# Side-chain requirements for a nanobody against a DNA repair methyltransferase

A binder for this site must cover exposed hydrocarbon while accommodating the charged groups around it. Burying nonpolar surface is generally favorable, but a polar group stripped of water needs a new partner. The target is methylated-DNA--[protein]-cysteine S-methyltransferase from a Patescibacteria bacterium, and the binder is a 126-residue nanobody (VHH). All structures and binding outcomes here are computed, not measured.

Target sequence: MNRFQYRVLKLTSEIPKGSITTYKILAEKLGTKAYKAVGSALKNNPTPIIIPCHRVVKSNGELGGFSSKVYRKEDLLREEGIEIKNNKIINFKERVYRF

Starting nanobody: QVQLQESGGGLVQAGGSLTLSCAVSGLTVRPNVMGWFRQAPGKEREFVAAIVVSRDYTYYTDSVKGRFTISRDNAKNTVFLQMNSLKPEDTAVYYCAAVFFLDDYETGPVSLELYWGQGTQVTVSS

This is the structural model for those sequences.
């Protein structure tokens, strides 16, 4: 994997259960505005769930993409106590984890 | 070479308890995340529990929350899964997993390495 994806996944591994972060926050923590590149790095996560890419969402509170054969992003987040309506996180600002 | 060695599986009656352990050897660095997955016959391997080593954060799949506890030995690269109030639906092969973020110095290659144990059978009879 390239060093950018490595850094994205390493930060993602630190997001606690019941919290989310955003593609923007991850990118800014890495000193970049490459938000799409962060999304691509997370899409290609070889170990979803154990590296919790499902906890990364859009800045507007929408869930964004997720790839898994077994799990849906919405279901994983709800299992963590996060409420979702109309593809958006309820109480979004209170759920945001900042590194 | 990295080795993950599970132990503690077996046959138990519903309502019983088991403790699984997993030791990681073969690298000088600590894993970043350790965890447990399980696979019932004819099903995909599913996540059970994980611990983020740097922060001791734990998280669980909903079906085991309140019954299973993941922990680790501070002195060793060993993770435990305490399984209480076992149900027949917990019957599966349980796999230890370890995730390493490897950085061969600032200019070298980087990798995310996922290692699996061979698995240990847990069978819960009704």
């Amino acid at each position: 994997m390239n060093r950018f994806q490595y850094r994205v996944l390493k930060l993602t591994s630190e997001i606690p259960k019941g919290s989310i972060t955003t593609y923007k926050i991850l990118a800014e923590k890495l000193g970049t505005k490459a938000y799409k590149a962060v999304g691509s790095a997370l899409k290609n996560n070889p170990t979803p769930i154990i590296i919790p890419c499902h906890r990364v969402v859009k800045s507007n509170g929408e869930l964004g993409g997720f790839s898994s054969k077994v799990y849906r992003k919405e279901d994983l987040l709800r299992e963590e106590g996060i409420e979702i309506k109309n593809n958006k996180i309820i109480n979004f600002k209170e759920r945001v984890y900042r590194f | 070479q990295v080795q993950l060695q599970e132990s503690g599986g077996g046959l138990v009656q519903a309502g019983g308890s088991l403790t699984l352990s997993c030791a990681v050897s073969g690298l000088t660095v600590r894993p970043n995340v350790m965890g447990w997955f399980r696979q019932a016959p004819g099903k995909e391997r599913e996540f059970v529990a994980a611990i983020v080593v740097s922060r001791d954060y734990t998280y669980y799949t909903d079906s085991v929350k309140g019954r299973f506890t993941i922990s680790r030995d501070n002195a060793k690269n060993t993770v435990f899964l305490q399984m209480n109030s076992l149900k027949p639906e917990d019957t599966a092969v349980y796999y230890c997993a370890a995730v390493f973020f490897l950085d061969d110095y600032e200019t070298g290659p980087v990798s995310l390495e996922l290692y699996w144990g061979q698995g240990t059978q847990v069978t819960v009879s009704s």

Numbering is sequential along each chain, without an antibody scheme. Residues belong to the binder unless assigned to the target.

Initially, CDR3 lies against the target's N-terminus and first helix, CDR2 meets target residues E14 to K17, and V33, F37, F47 and V99 cover the target loop bearing I49 and I50. Each round modifies the running best, at first the starting design, and is compared with it.

## Round 1

With T58D/L112R, predicted affinity falls sharply. In CDR3, L112 originally rests against target M1, L9 and P46, whereas T58 in CDR2 has no lasting contact. The variant cannot be placed reliably. A charge in this nonpolar patch is a plausible cause, though the substitutions are not separated.

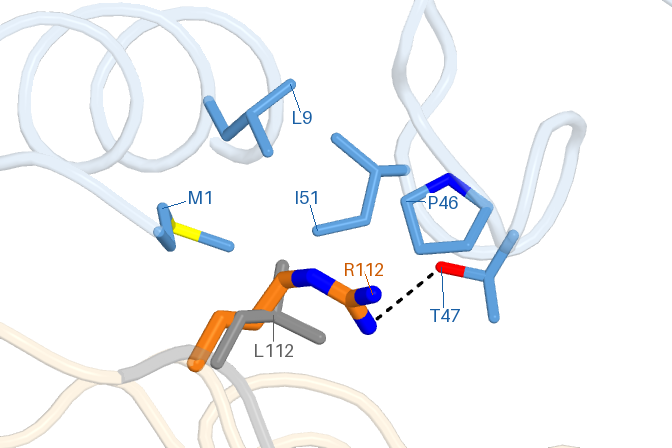
L112R beside target M1, L9, P46, T47 and I51, with the old side chain gray, the new one orange and target residues blue. Each close-up shows one of several predicted models, with close polar atoms joined by dashes; the discussion ignores those that don't recur across predictions.

## Round 2

V33I/R55L/Y57R/D103E leaves predicted affinity essentially unchanged, and the starting design is retained. In CDR2, L55 gives up a salt bridge to target E14 but still touches it, while R57 adds a hydrogen bond to that residue's backbone. I33 in CDR1 still covers target I50, and E103 in CDR3 still pairs with target R3. Gains and losses may cancel.

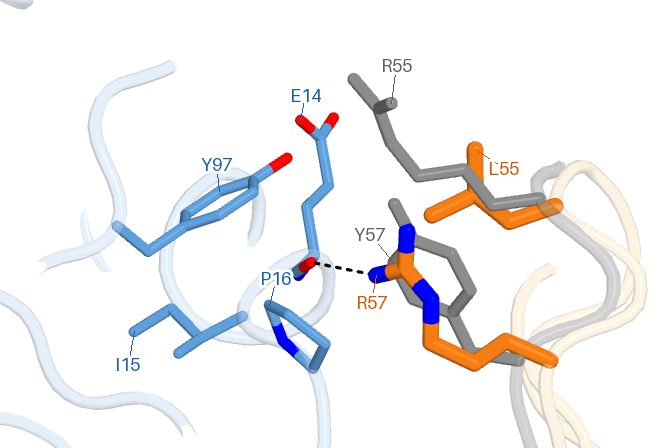
Y57R and R55L with target E14, I15, P16 and Y97.

## Round 3

The CDR1 substitution G35N makes predicted affinity fall. Glycine only grazes target I50, and the asparagine variant has no dependable binding geometry. There may be too little room for a polar side chain beside that isoleucine.

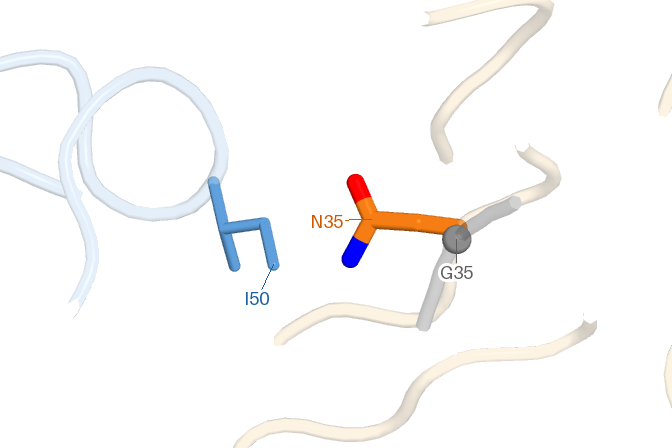
G35N next to target I50.

## Round 4

A large fall in predicted affinity follows Y59F/S111G. Y59 in CDR2 lies against target K17 and hydrogen-bonds to the backbone of target I49 and I50, which phenylalanine's ring cannot do. Glycine may also loosen CDR3, where S111 brushes target M1 and Y6. The complex is too uncertain to distinguish these explanations.

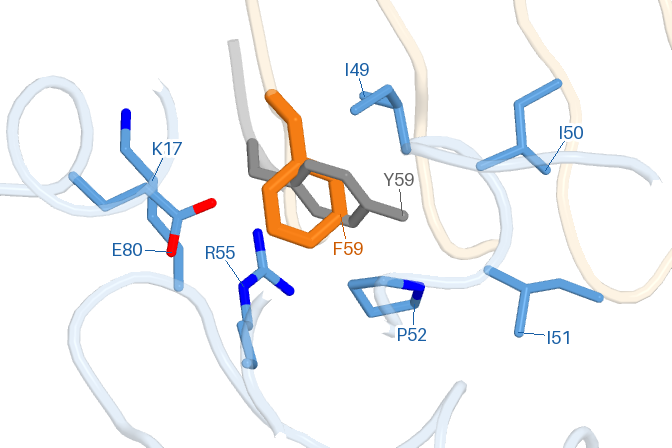
Y59F among target K17, I49, I50, R55 and E80.

## Round 5

For M34L/A50T/R55Y/F101H, predicted affinity falls steeply. M34 in CDR1 and A50 in CDR2 only skim target I50, and R55 pairs with target E14. F101 in CDR3 spans target Y6, L9, K10 and I51, a largely nonpolar surface that histidine may suit less well. No trustworthy complex emerges to test this.

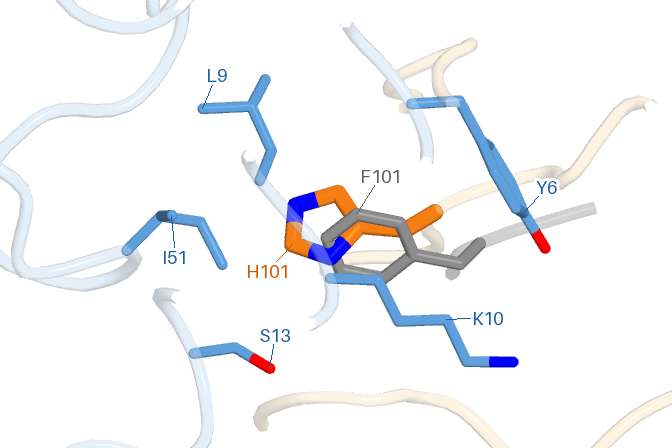
F101H overlaid on the earlier design's pose, with target Y6, L9, K10, S13 and I51.

## Round 6

With V52Y/S54R/R55L/L112I, predicted affinity rises, and this variant becomes the running best. Y52 in CDR2 hydrogen-bonds to the backbone of target I50, where valine merely brushed target S13. I112 keeps target M1 and L9 and reaches target Y6 and I51. Neither R54 nor L55 holds a persistent contact, and Y59 trades its backbone bonds for one to target E80. The new bond and wider nonpolar coverage may both contribute.

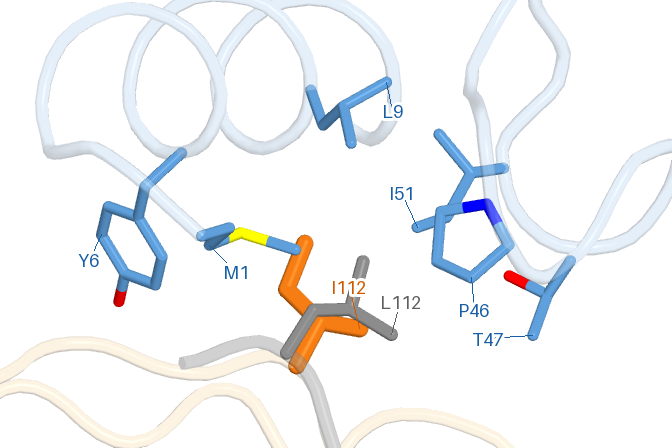
L112I against target M1, Y6, L9, P46, T47 and I51.

## Round 7

Y57D/T107K/S111G/L114K brings a steep fall in predicted affinity. Y57 lightly contacts target K17 and R55; in CDR3, T107 and S111 skirt the target's N-terminal residues, and L114 covers target T47. The variant's placement is unresolved, so none of its three new charges, or its glycine, can be singled out.

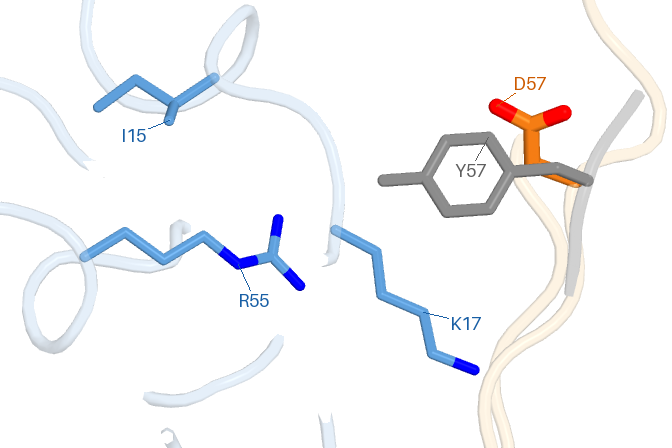
Y57D superimposed on the earlier design's pose, near target I15, K17 and R55.

## Round 8

Predicted affinity falls with Y52N/Y59D/T107V. The shorter N52 loses the bond to the target I50 backbone. D59 forms a salt bridge with target R55 but gives up tyrosine's contacts with target I49 and E80, while position 107 stays marginal. The new ion pair apparently does not repay the combined losses.

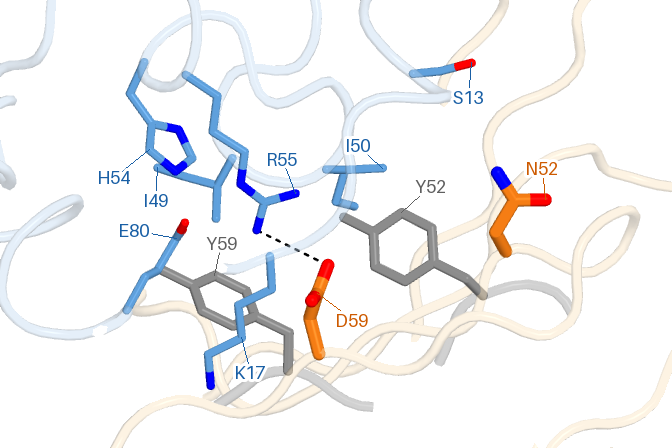
Y59D and Y52N with target S13, K17, I49, I50, R55 and E80.

## Round 9

Under Y52N/F101L/Y105F/S111L, predicted affinity falls heavily. The variant, which has no reliable docking arrangement, removes both the hydrogen-bonding Y52 and the F101 ring, now lying against target Y6, K10, S13 and I51. These seem likelier causes than the other CDR3 changes, since Y105 bonds to target R3 through backbone and S111 is peripheral.

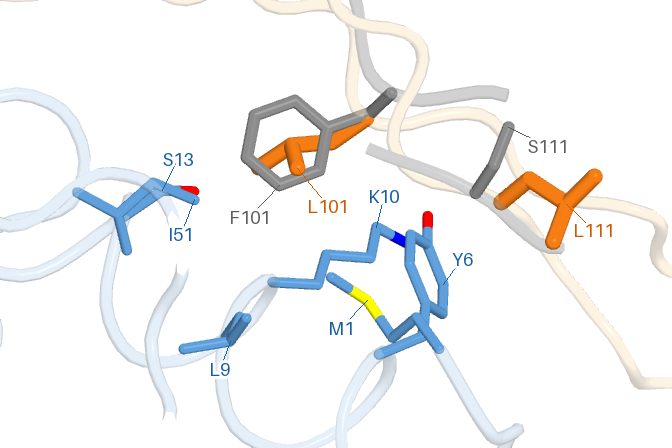
F101L and S111L beside target M1, Y6, L9, K10, S13 and I51.

## Round 10

Y52P/L102Q/I112T/L114V also produces a large fall in predicted affinity. Proline cannot reproduce the Y52 hydrogen bond. In CDR3, threonine and valine offer less hydrocarbon to the target's L9 patch and T47, respectively, and glutamine replaces a leucine that skims target Y6. With the complex undefined, these explanations remain tentative.

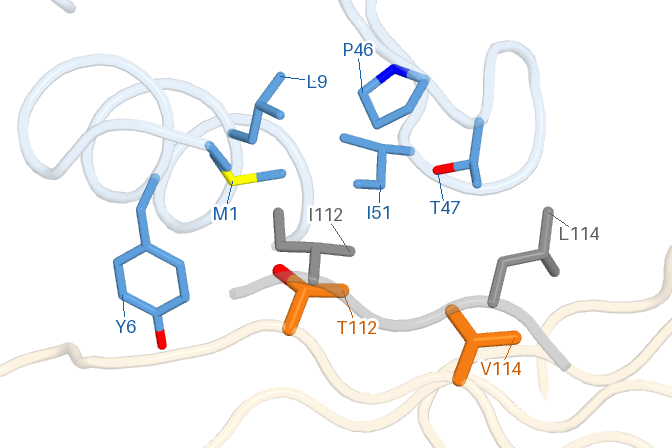
I112T and L114V near target M1, Y6, L9, P46, T47 and I51.

## Round 11

With Y52W/L114P, predicted affinity falls. W52 lies against target S13 and I50 but lacks tyrosine's bond to the target backbone, while P114 still touches target T47. Aromatic bulk may be a poor replacement for that bond, although proline could also strain CDR3.

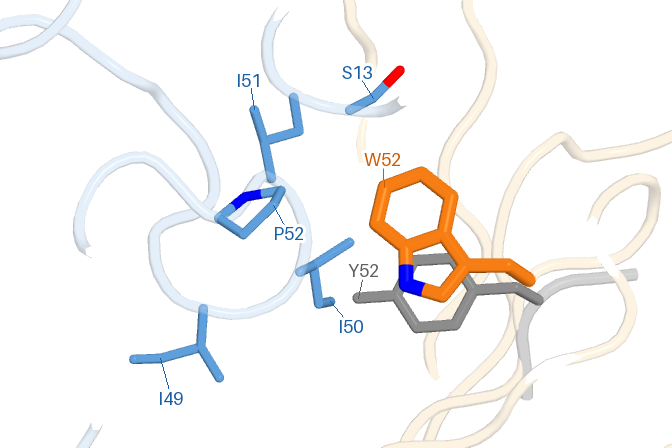
Y52W with target S13, I49, I50, I51 and P52.

## Round 12

Y57F, alone in CDR2, causes predicted affinity to fall. Both rings make only glancing contact with target K17 and R55, so the contacts do not explain the result. The hydroxyl may simply suit these polar surroundings better.

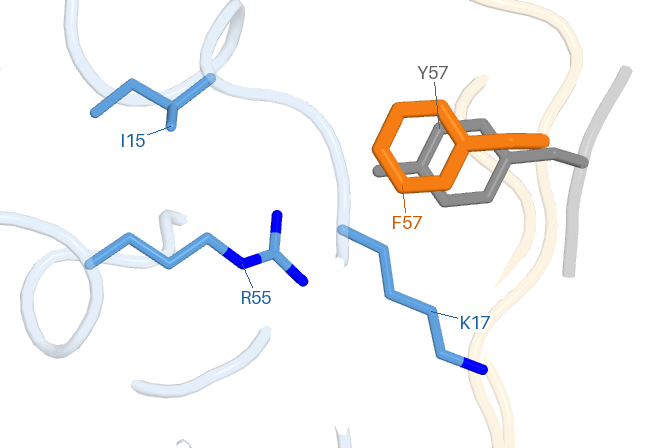
Y57F near target I15, K17 and R55.

## Round 13

Predicted affinity rises with Y59E/F100Y/V110F, which is carried forward. E59 stays against target K17 and forms a salt bridge with target R55. In CDR3, F110 keeps valine's packing on target R3 and Y6 and adds a bond between its backbone and that of target M1; Y100 remains disengaged. Y57 and Y60 gain hydrogen bonds to target K17, while D103 and G108 lose their bonds to target R3. No single substitution can be credited.

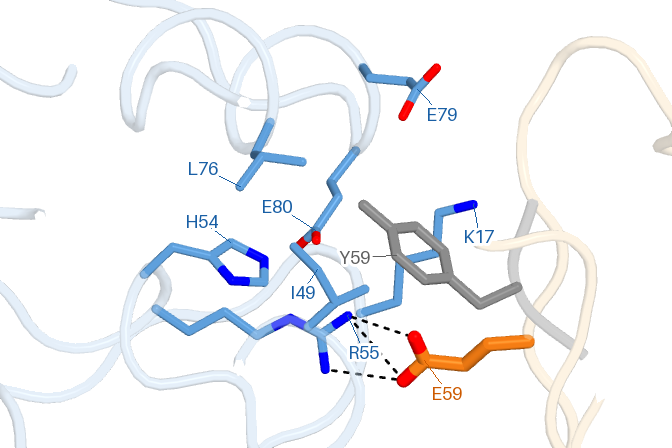
Y59E among target K17, I49, R55, E79 and E80.

## Round 14

V33I/L102F gives a rise in predicted affinity and becomes the running best. I33 covers target I50 as valine did, and F102, like leucine, only brushes target Y6. Elsewhere, R54 exchanges a position near the like-charged target K10 for a salt bridge with target E14. That shift or snugger packing could account for the gain.

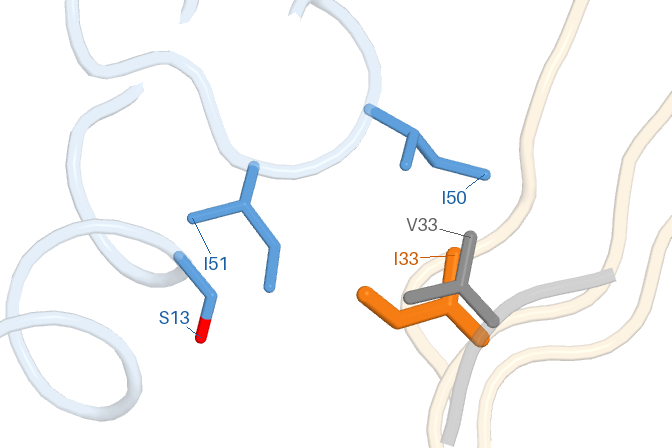
V33I beside target S13, I50 and I51.

## Round 15

With Y57R alone, predicted affinity rises, and the arginine is kept. Tyrosine bonded to the backbone of target K17; arginine instead bonds to that of target S13 and E14, still resting on target P16. Carbonyls at a helix end are well suited to a positive hydrogen-bond donor. This plausibly outweighs the nearby charge of target R55 and the loss of binder R54's salt bridge.

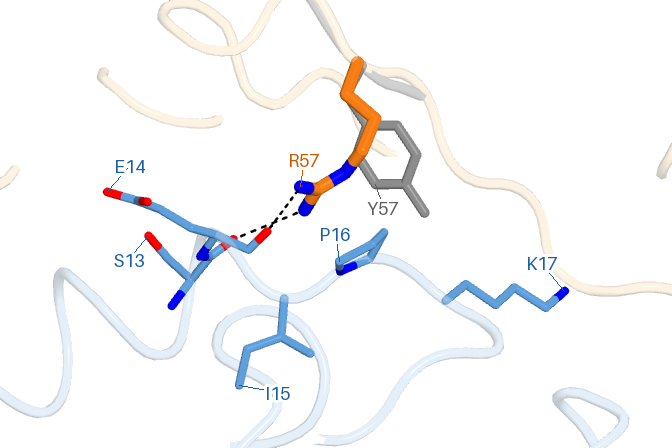
Y57R with target S13, E14, I15, P16 and K17.

## Round 16

The CDR3 combination F101E/F102Y/E106S makes predicted affinity fall sharply. E101 retains target Y6 but loses target K10, S13 and I51, and S106 forfeits a salt bridge to target R3. Position 102 remains peripheral. Lost nonpolar coverage and the broken ion pair are both credible causes.

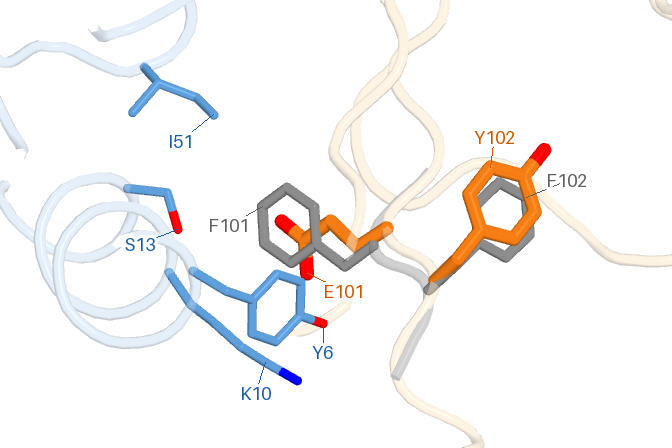
F101E and F102Y against target Y6, K10, S13 and I51.

## Round 17

After R57D, predicted affinity falls steeply. Aspartate keeps none of arginine's contacts with target S13, E14 and P16. It is short, cannot donate hydrogen bonds when ionized and is probably repelled by the helix-end carbonyls. This isolated substitution supports the case for a long donor here.

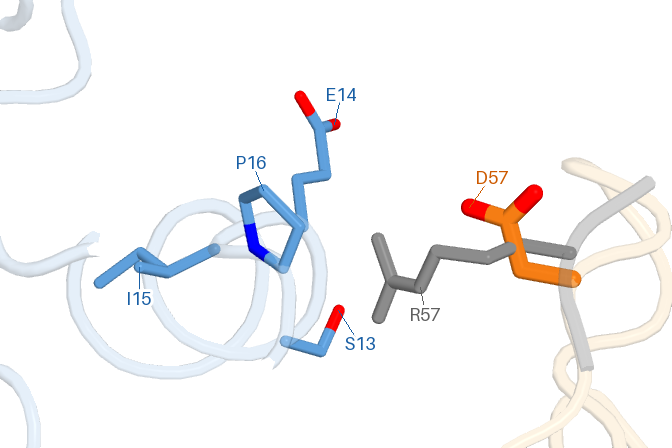
R57D near target S13, E14, I15 and P16.

## Round 18

A large fall in predicted affinity accompanies L55S/E59D/F101P/L114R. The substitutions shorten L55, now against target E14, and E59, which reaches target K17 and R55. They also remove the F101 ring and put a charge beside target T47. No credible binding mode is found, leaving their contributions unknown.

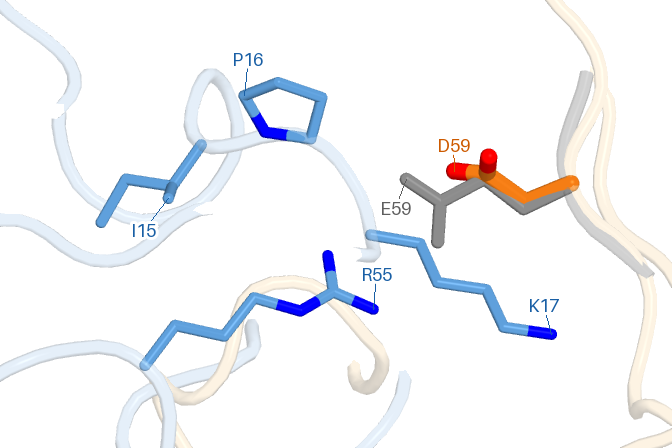
E59D mapped onto the earlier design's pose, with target I15, P16, K17 and R55.

## Round 19

With I33T/E106S/S111D/L114D, predicted affinity falls markedly. T33 and D114 still touch target I50 and T47, respectively, but with polar groups replacing hydrocarbon, and D111 remains peripheral. S106 loses the salt bridge to target R3, and D103 its hydrogen bond to target Y6. Persisting contacts may thus conceal a poorer chemical match.

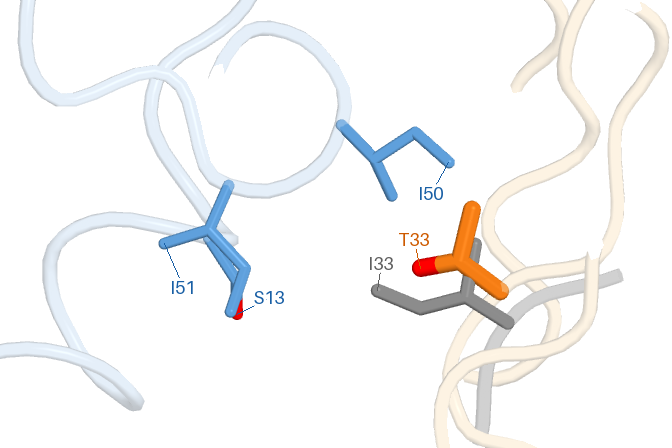
I33T beside target S13, I50 and I51.

## What the target asks of a binder

The best design overall comes from round 15 and accumulates V33I/V52Y/S54R/R55L/Y57R/Y59E/F100Y/L102F/V110F/L112I. Its interface is modelled with confidence, and its predicted affinity is far above that of the start.

Final sequence: QVQLQESGGGLVQAGGSLTLSCAVSGLTVRPNIMGWFRQAPGKEREFVAAIYVRLDRTEYTDSVKGRFTISRDNAKNTVFLQMNSLKPEDTAVYYCAAVYFFDDYETGPFSIELYWGQGTQVTVSS

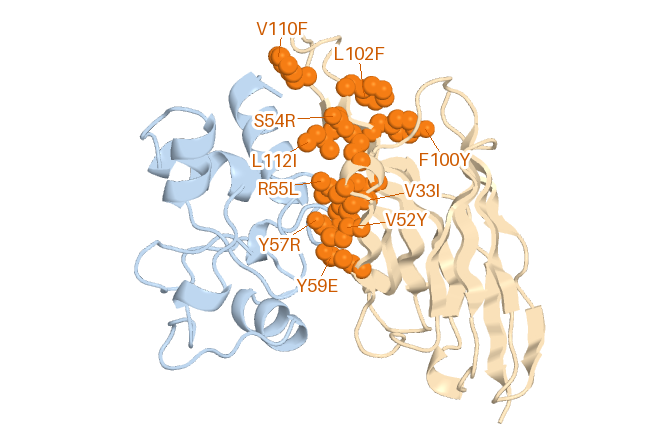
The whole final complex, with the target pale blue, the binder pale orange and side chains that differ from the start as orange spheres.

The predictions favor a nonpolar center. I33, V99 and framework F37 surround target I50, with F47 on target I49. In CDR3, they favor an aromatic ring at 101 against the target's first helix, aliphatic residues at 112 and 114, and a hydrophobic residue at 110 beside target R3 and Y6.

Around this center, the predictions favor polar groups that reach specific partners: tyrosine at 52 for the target I50 backbone, arginine at 57 for the target S13 and E14 backbone, and glutamates at 59 and 106 for target R55 and R3, respectively.

Single substitutions argue against asparagine at 35 and against phenylalanine or aspartate at 57. The other preferences rest on combined changes and are less certain, but they counsel against replacing F101, shortening 52 or 106, and placing polar or charged side chains at 33, 112 or 114.